Substitutions in a Minibinder Against a Clostridium MarR Family Regulator

The target was a MarR family transcriptional regulator from Clostridium, possibly one domain of it: MNDSCDSIGKYISILYRLSGTYFAREFKKLNIGSGQYMFLAFLYNHEGINQEELSNYLSIDKGTTAKALKKLEDEGYISRVQDEKDRRAYRVFITPKGMSIKEEFFSILRGWNDNLINELKPEEIQTLKTLLKKLILLNIQEDFHG

The starting binder was a 91-residue miniprotein: MLSAAEVYFLIYTYGKDEDVDNSEEAKRLRNEAMDIHAKVAKMKNEGKPDREKLEKWKKRVEEIYKKHPNDVLTALAASVAYEAIKELLSQ

The site was mostly helical. The binder's first helix lay across target residues Y37, M38, F42, L58 and L109, and the loop after it reached R110, K129 and K133 of the target. The second helix faced the target's N56 and Y57, while the third and fourth covered its C-terminal stretch around L137, I140 and F144. All structures and binding outcomes here were computed, and none was measured.

The starting binder served as the current lead when the first design introduced E6Y and A75R. E6 had rested against target M38, and A75 against target I140. The modelled interface was essentially unchanged, so neither substitution was kept. Y6 still met M38, while R75 only grazed the target's L137, I140 and Q141, a largely nonpolar patch with little to offer a charge.

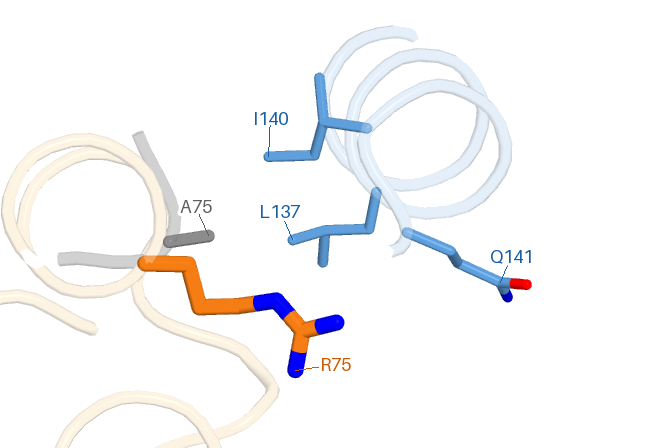
A75R beside target L137, I140 and Q141, with the old side chain gray, the new one orange and target residues blue. In every panel, a dashed line is a polar contact in that particular model; the text follows the consensus of the predictions, so the two can differ.

The next design combined M34F and Y65L. M34 had brushed target Y57, while Y65 lay against the target's I140, Q141 and F144 and hydrogen-bonded to the Q141 backbone. The modelled interface deteriorated. L65 retained only F144, and F34 remained peripheral. Leucine probably covered this surface less well than a ring, although F34 may have shared the blame.

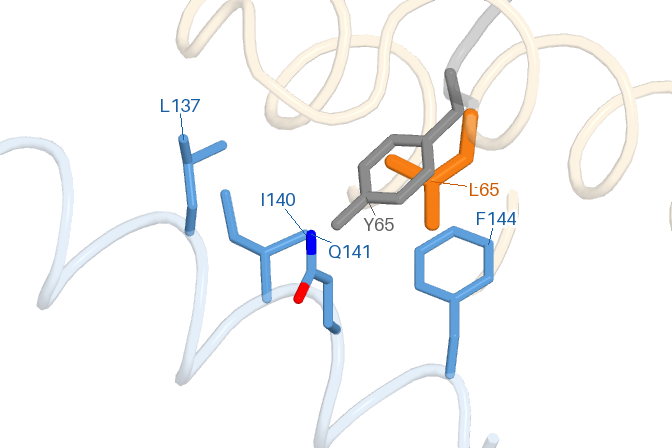
Y65L with target L137, I140, Q141 and F144.

Y65H changed the same tyrosine, this time with P69A, at a loop proline that skimmed target L137. The modelled interface held level. H65 kept contact with the target's Q141 and F144 without the hydrogen bond, suggesting that a flat ring mattered more than the hydroxyl. A69 stayed at the margin.

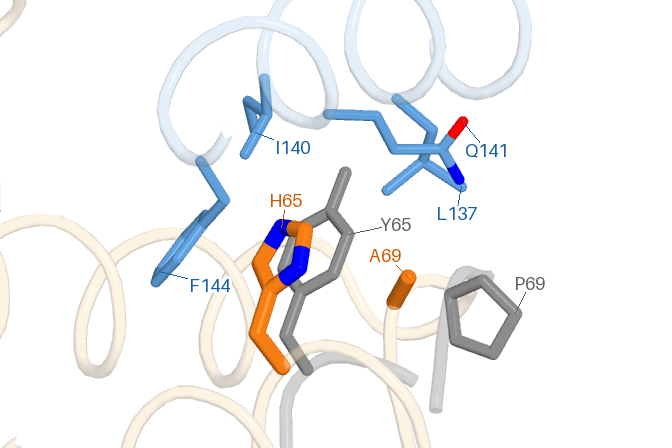
Y65H and P69A near target L137, I140, Q141 and F144.

K44I replaced a lysine with no lasting partner, and N70E an asparagine at the edge of target K133 and L137. Little changed in the modelled interface. I44 just reached target N56, and E70 formed no salt bridge with K133, so both apparently remained too peripheral to count.

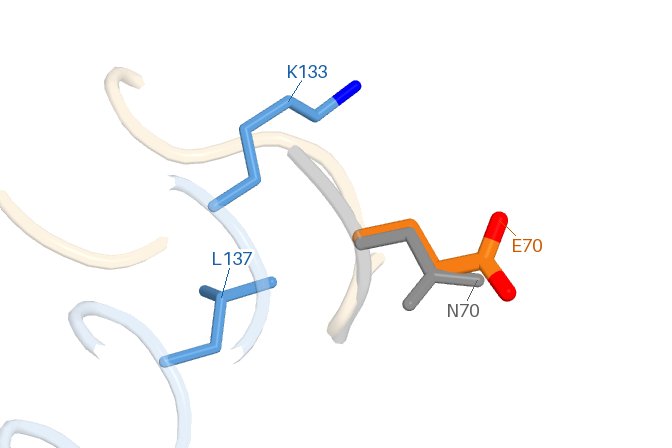
N70E near target K133 and L137.

M34Q and A78M altered residues in glancing contact with the target's Y57 and F144, respectively. This pair made the modelled interface deteriorate. Q34 hydrogen-bonded to the Y57 backbone, but M78 gained no packing, and binder E62 lost touch with F144. The long methionine may have crowded its neighbours, though the two substitutions were not separated.

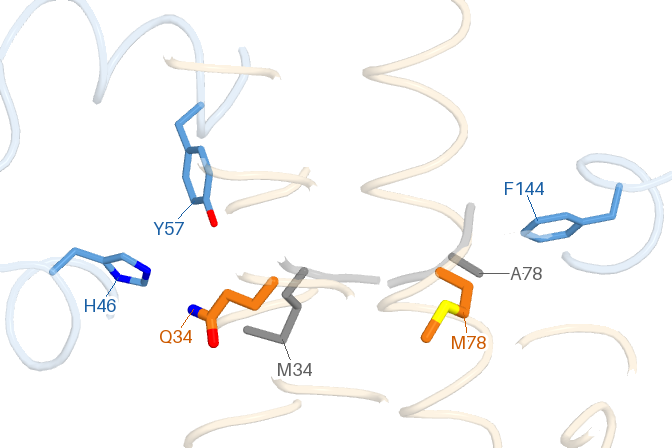
M34Q and A78M with target H46, Y57 and F144.

Another design paired N70E with A78V, at the fringes of target K133 and L137 and of target F144. The modelled interface stayed much the same. E70 made a backbone hydrogen bond with K133 and leaned on L137, and V78 settled against F144. Binder V61 and Y65 lost contacts, however, perhaps cancelling the gains.

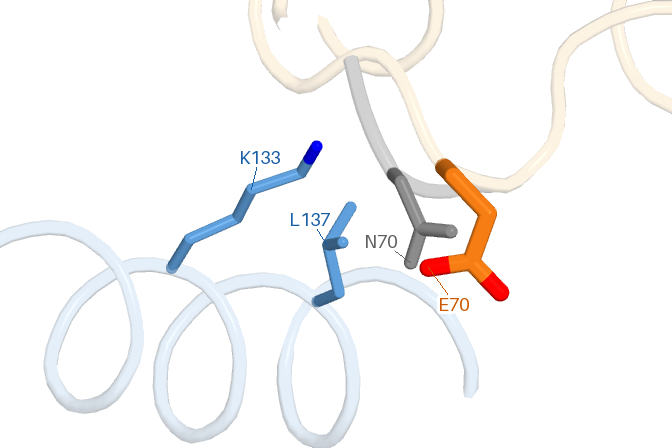
N70E alongside target K133 and L137.

M1F and T13I followed. M1 had grazed target D143, while T13 touched target L109 and made a backbone hydrogen bond with target R110. There was no appreciable shift in the modelled interface. F1 found no partner, and I13 met the target's F106 and L109 without the hydrogen bond, plausibly an even trade of polar for nonpolar contact.

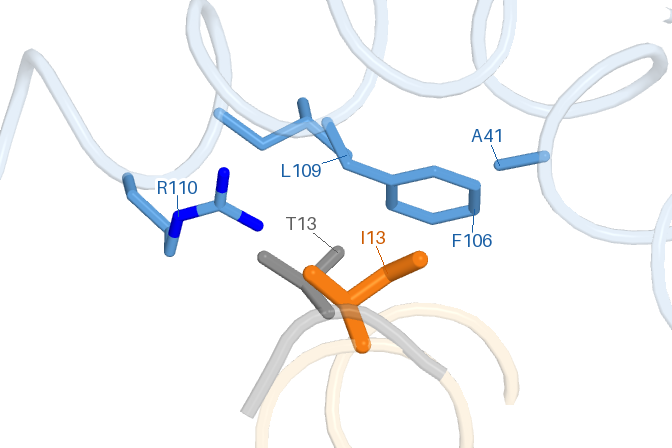
T13I among target A41, F106, L109 and R110.

M1E and M34A replaced methionines that had only skimmed the target's D143 and Y57. The modelled interface neither improved nor deteriorated. E1 was free of the target, while A34 sat against Y57. Since the designs carrying F34 or Q34 had fared worse, a small residue may have been easier to accommodate here.

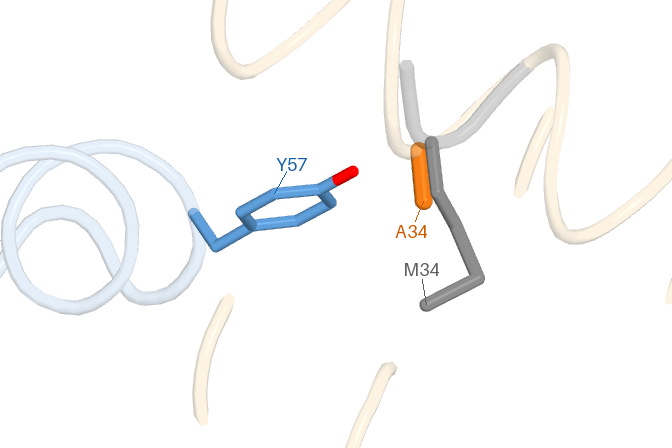
M34A beside target Y57, with the old binder laid onto the new pose.

Y12W was combined with A78H. Y12 had nestled against the target's F42, N45 and H46, hydrogen-bonding to H46, whereas A78 lay just within reach of target F144. Here the modelled interface deteriorated. W12 kept its neighbours but lost the hydrogen bond, and H78 added no packing. Either the missing hydroxyl or extra bulk at position 78 could have been responsible.

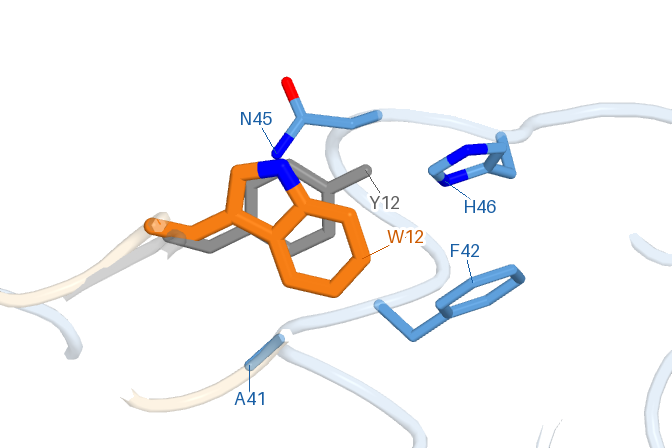
Y12W with target A41, F42, N45 and H46.

T13E and D21N changed the threonine beside target L109 and R110 and an aspartate salt-bridged to target K133. The modelled interface remained comparable. E13 made only faint contact, and N21 let go of the target, so the K133 bridge seemed dispensable. Binder Y12 also lost its hydrogen bond to target H46, a sign that this bond alone was not decisive.

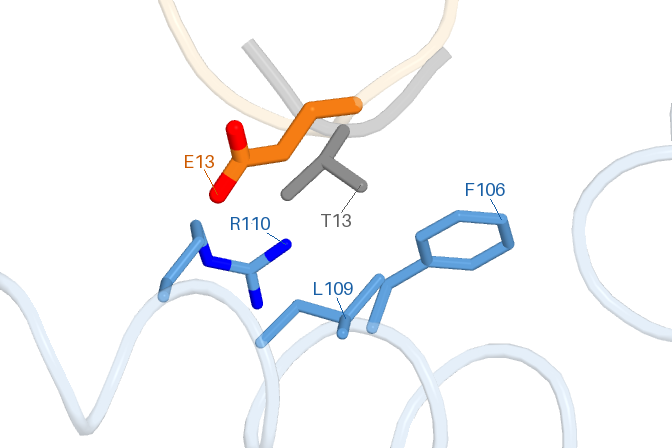
T13E near target F106, L109 and R110.

E6T shortened the residue resting on target M38, and N70S the one bordering target K133 and L137. These left the modelled interface about where it was. T6 and S70 touched the same partners only lightly, which suggested that neither position bore much load.

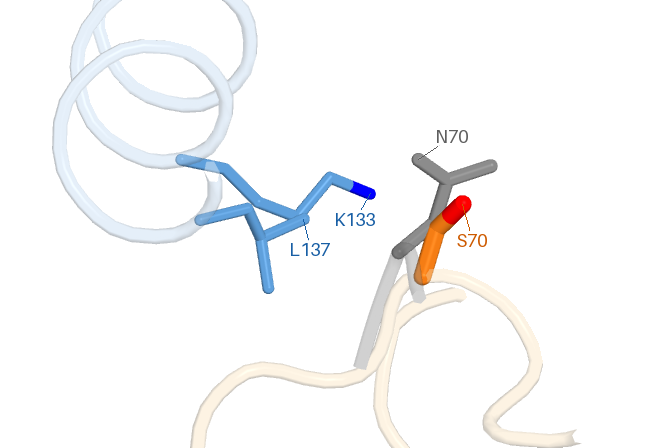
N70S near target K133 and L137.

In the loops, D17P replaced an aspartate salt-bridged to target R110, and D71E one that brushed target L137. A deterioration of the modelled interface followed. Neither new residue held on to the target. The lost charge pair was a likely cause, though proline could also have distorted the loop, and E71 may have contributed.

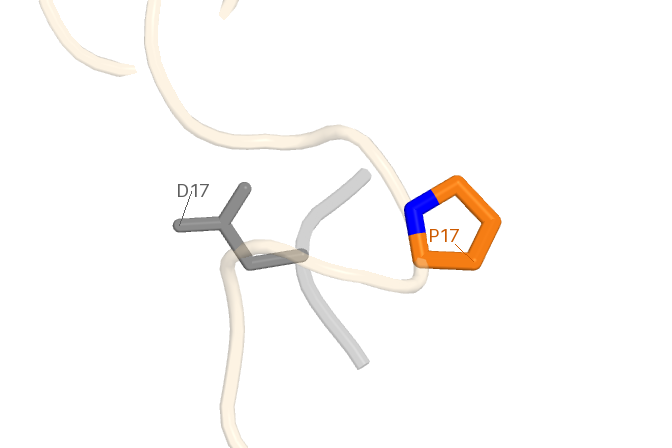
D17P, with the old binder laid onto the new pose and no target residue close enough to be drawn.

A4F and S79I enlarged an alanine touching target L58 and a serine at the edge of target I140 and F144. The modelled interface was about as good as before. F4 added the target's Y57, and I79 lay against its I140, D143 and F144. Losses elsewhere, including binder Y12's contact with target F42, may have offset this packing.

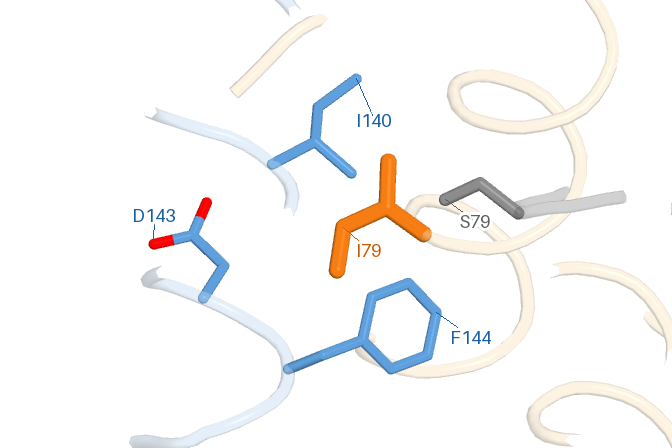
S79I with target I140, D143 and F144.

A41Q and E83R changed residues that had lightly touched the target's Y57 and D143, respectively. The modelled interface improved, and this design became the current lead. Q41 reached target N56, and R83 formed a salt bridge with D143. Elsewhere, binder D35 gained a hydrogen bond to Y57, while the bridge to target K133 disappeared. Reversing a like charge beside D143 probably helped, as may the longer polar reach of Q41, but neither was tested alone.

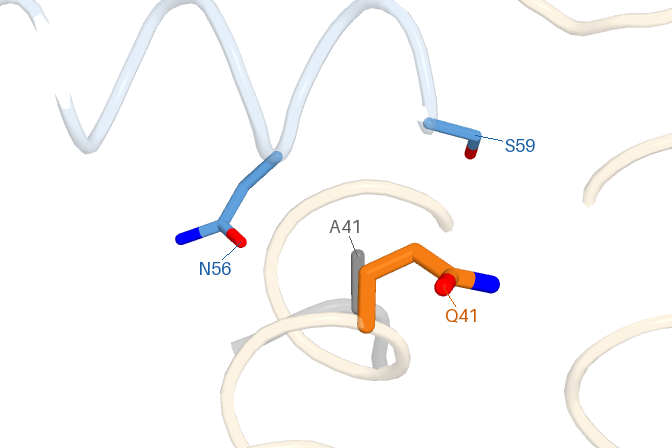
A41Q beside target N56 and S59, with the old binder laid onto the new pose.

On this background came Y12T and V72W. Y12 had occupied its site by target F42, N45 and H46, and V72 had touched target K133 and L137. Against the current lead, the modelled interface deteriorated. T12 only grazed the target's A41, N45 and F106, while W72 found no new partners. Threonine was probably too short to fill the tyrosine's place, although the bulk of W72 may also have hurt.

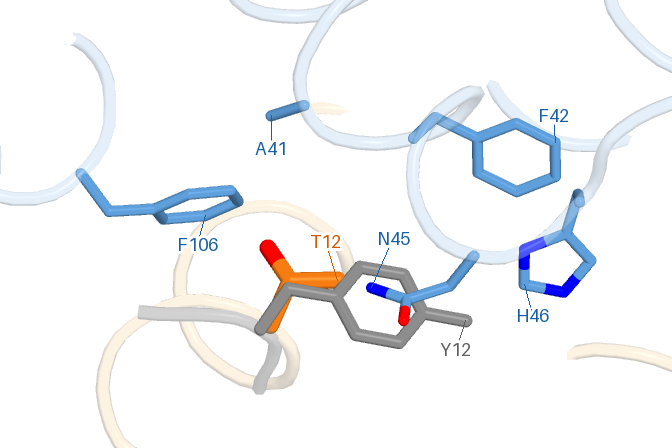
Y12T among target A41, F42, N45, H46 and F106.

A5S and E62Q altered residues lying against the target's L58 and F144, respectively. The modelled interface showed no real change. Both contacts survived, as might be expected of replacements so close in size.

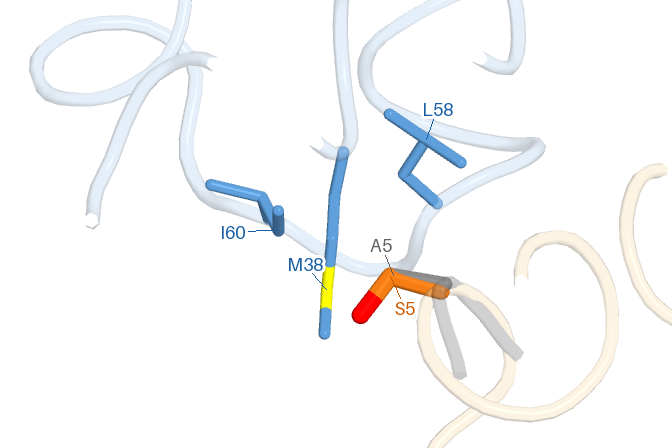
A5S near target M38, L58 and I60.

Y8K was tried with K66L. Y8 had pressed against target F42 and Y57, whereas K66 had no regular partner. With these, the modelled interface deteriorated. K8 still touched Y57 and hydrogen-bonded to its backbone but abandoned F42, and L66 stayed clear of the target. A charged, flexible chain was probably a poor substitute for a ring on this aromatic surface.

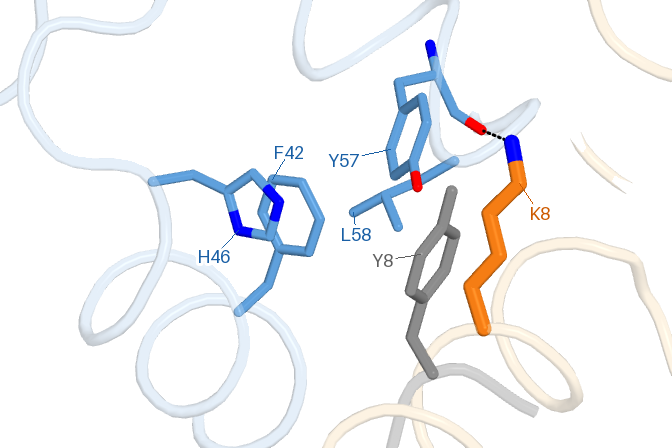
Y8K with target F42, H46, Y57 and L58.

F9L and H37N came next. F9 had sat among the target's Y37, M38 and L109, and binder H37 had hydrogen-bonded to target S59. The modelled interface improved, making this design the current lead. L9 kept the same hydrophobic partners, while N37 kept S59 and added a hydrogen bond to the backbone of target Y57. Binder A5 gained contact with M38, and binder M34 and D35 with Y57. The smaller side chains may have let the helices seat more closely, though the credit could not be divided.

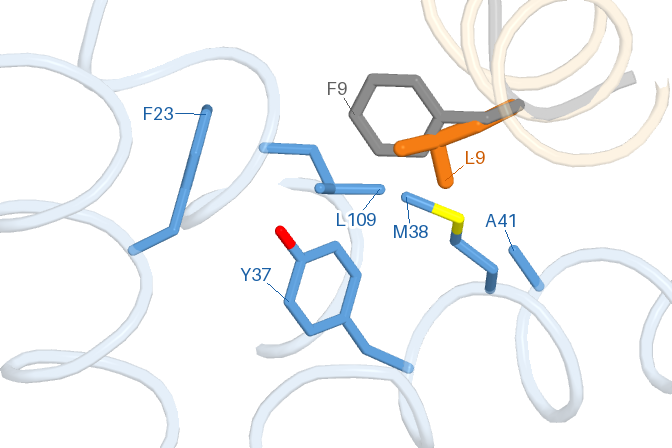
F9L among target F23, Y37, M38, A41 and L109.

E62A and R83Q replaced the glutamate against target F144 and the arginine bridged to target D143. The modelled interface was much as before, and the current lead stood. A62 only skimmed F144, while Q83 still touched D143 and hydrogen-bonded to its backbone. A neutral hydrogen-bond donor could apparently stand in for the salt bridge.

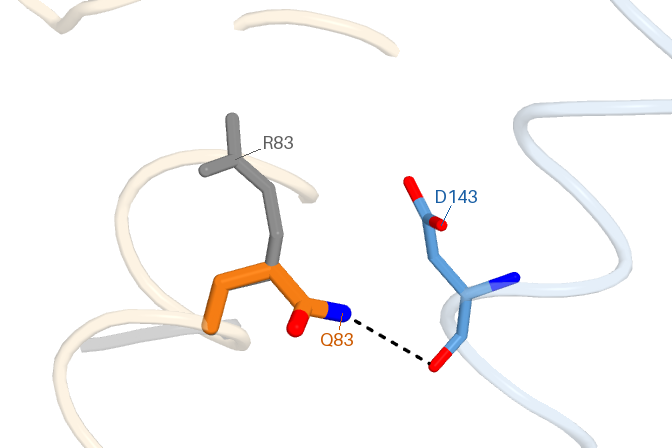
R83Q beside target D143.

The best design overall carried F9L, H37N, A41Q and E83R. Its modelled interface was confidently predicted and had improved greatly over the start.

Its sequence was: MLSAAEVYLLIYTYGKDEDVDNSEEAKRLRNEAMDINAKVQKMKNEGKPDREKLEKWKKRVEEIYKKHPNDVLTALAASVAYRAIKELLSQ

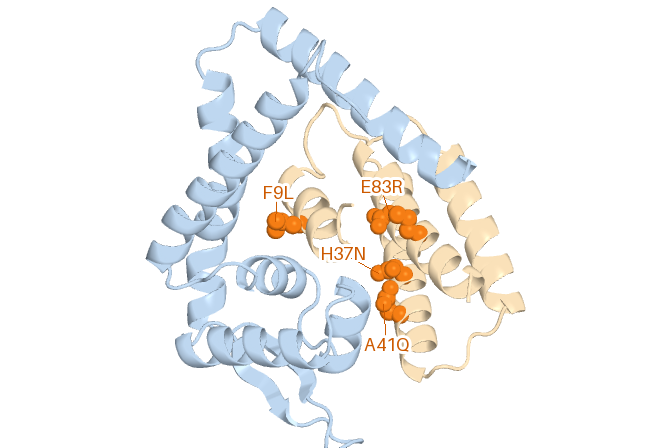
The final complex, with the target pale blue, the binder pale orange and side chains that differ from the start as orange spheres.

With the caution that every design changed two residues at once, the predictions favored a first helix with tyrosines at binder positions 8 and 12, covering target F42 and its neighbours, and leucine at 9 against target Y37, M38 and L109. They favored keeping binder D17 opposite target R110, whereas the bridge to target K133 was expendable. Along the target's N56, Y57 and S59, the preferred residues were neutral amides, N37 and Q41 on the binder. At the target's C-terminal end, the predictions favored a ring at binder position 65 against F144, the compact V72 beside L137, and arginine or glutamine at 83, in place of an acid, facing D143.

The substitutions to avoid, each seen only in designs predicted to be worse, included lysine at binder position 8, tryptophan or threonine at 12, proline at 17, phenylalanine or glutamine at 34, leucine at 65, tryptophan at 72, and methionine or histidine at 78. Extra hydrophobic bulk at the margins brought no predicted benefit.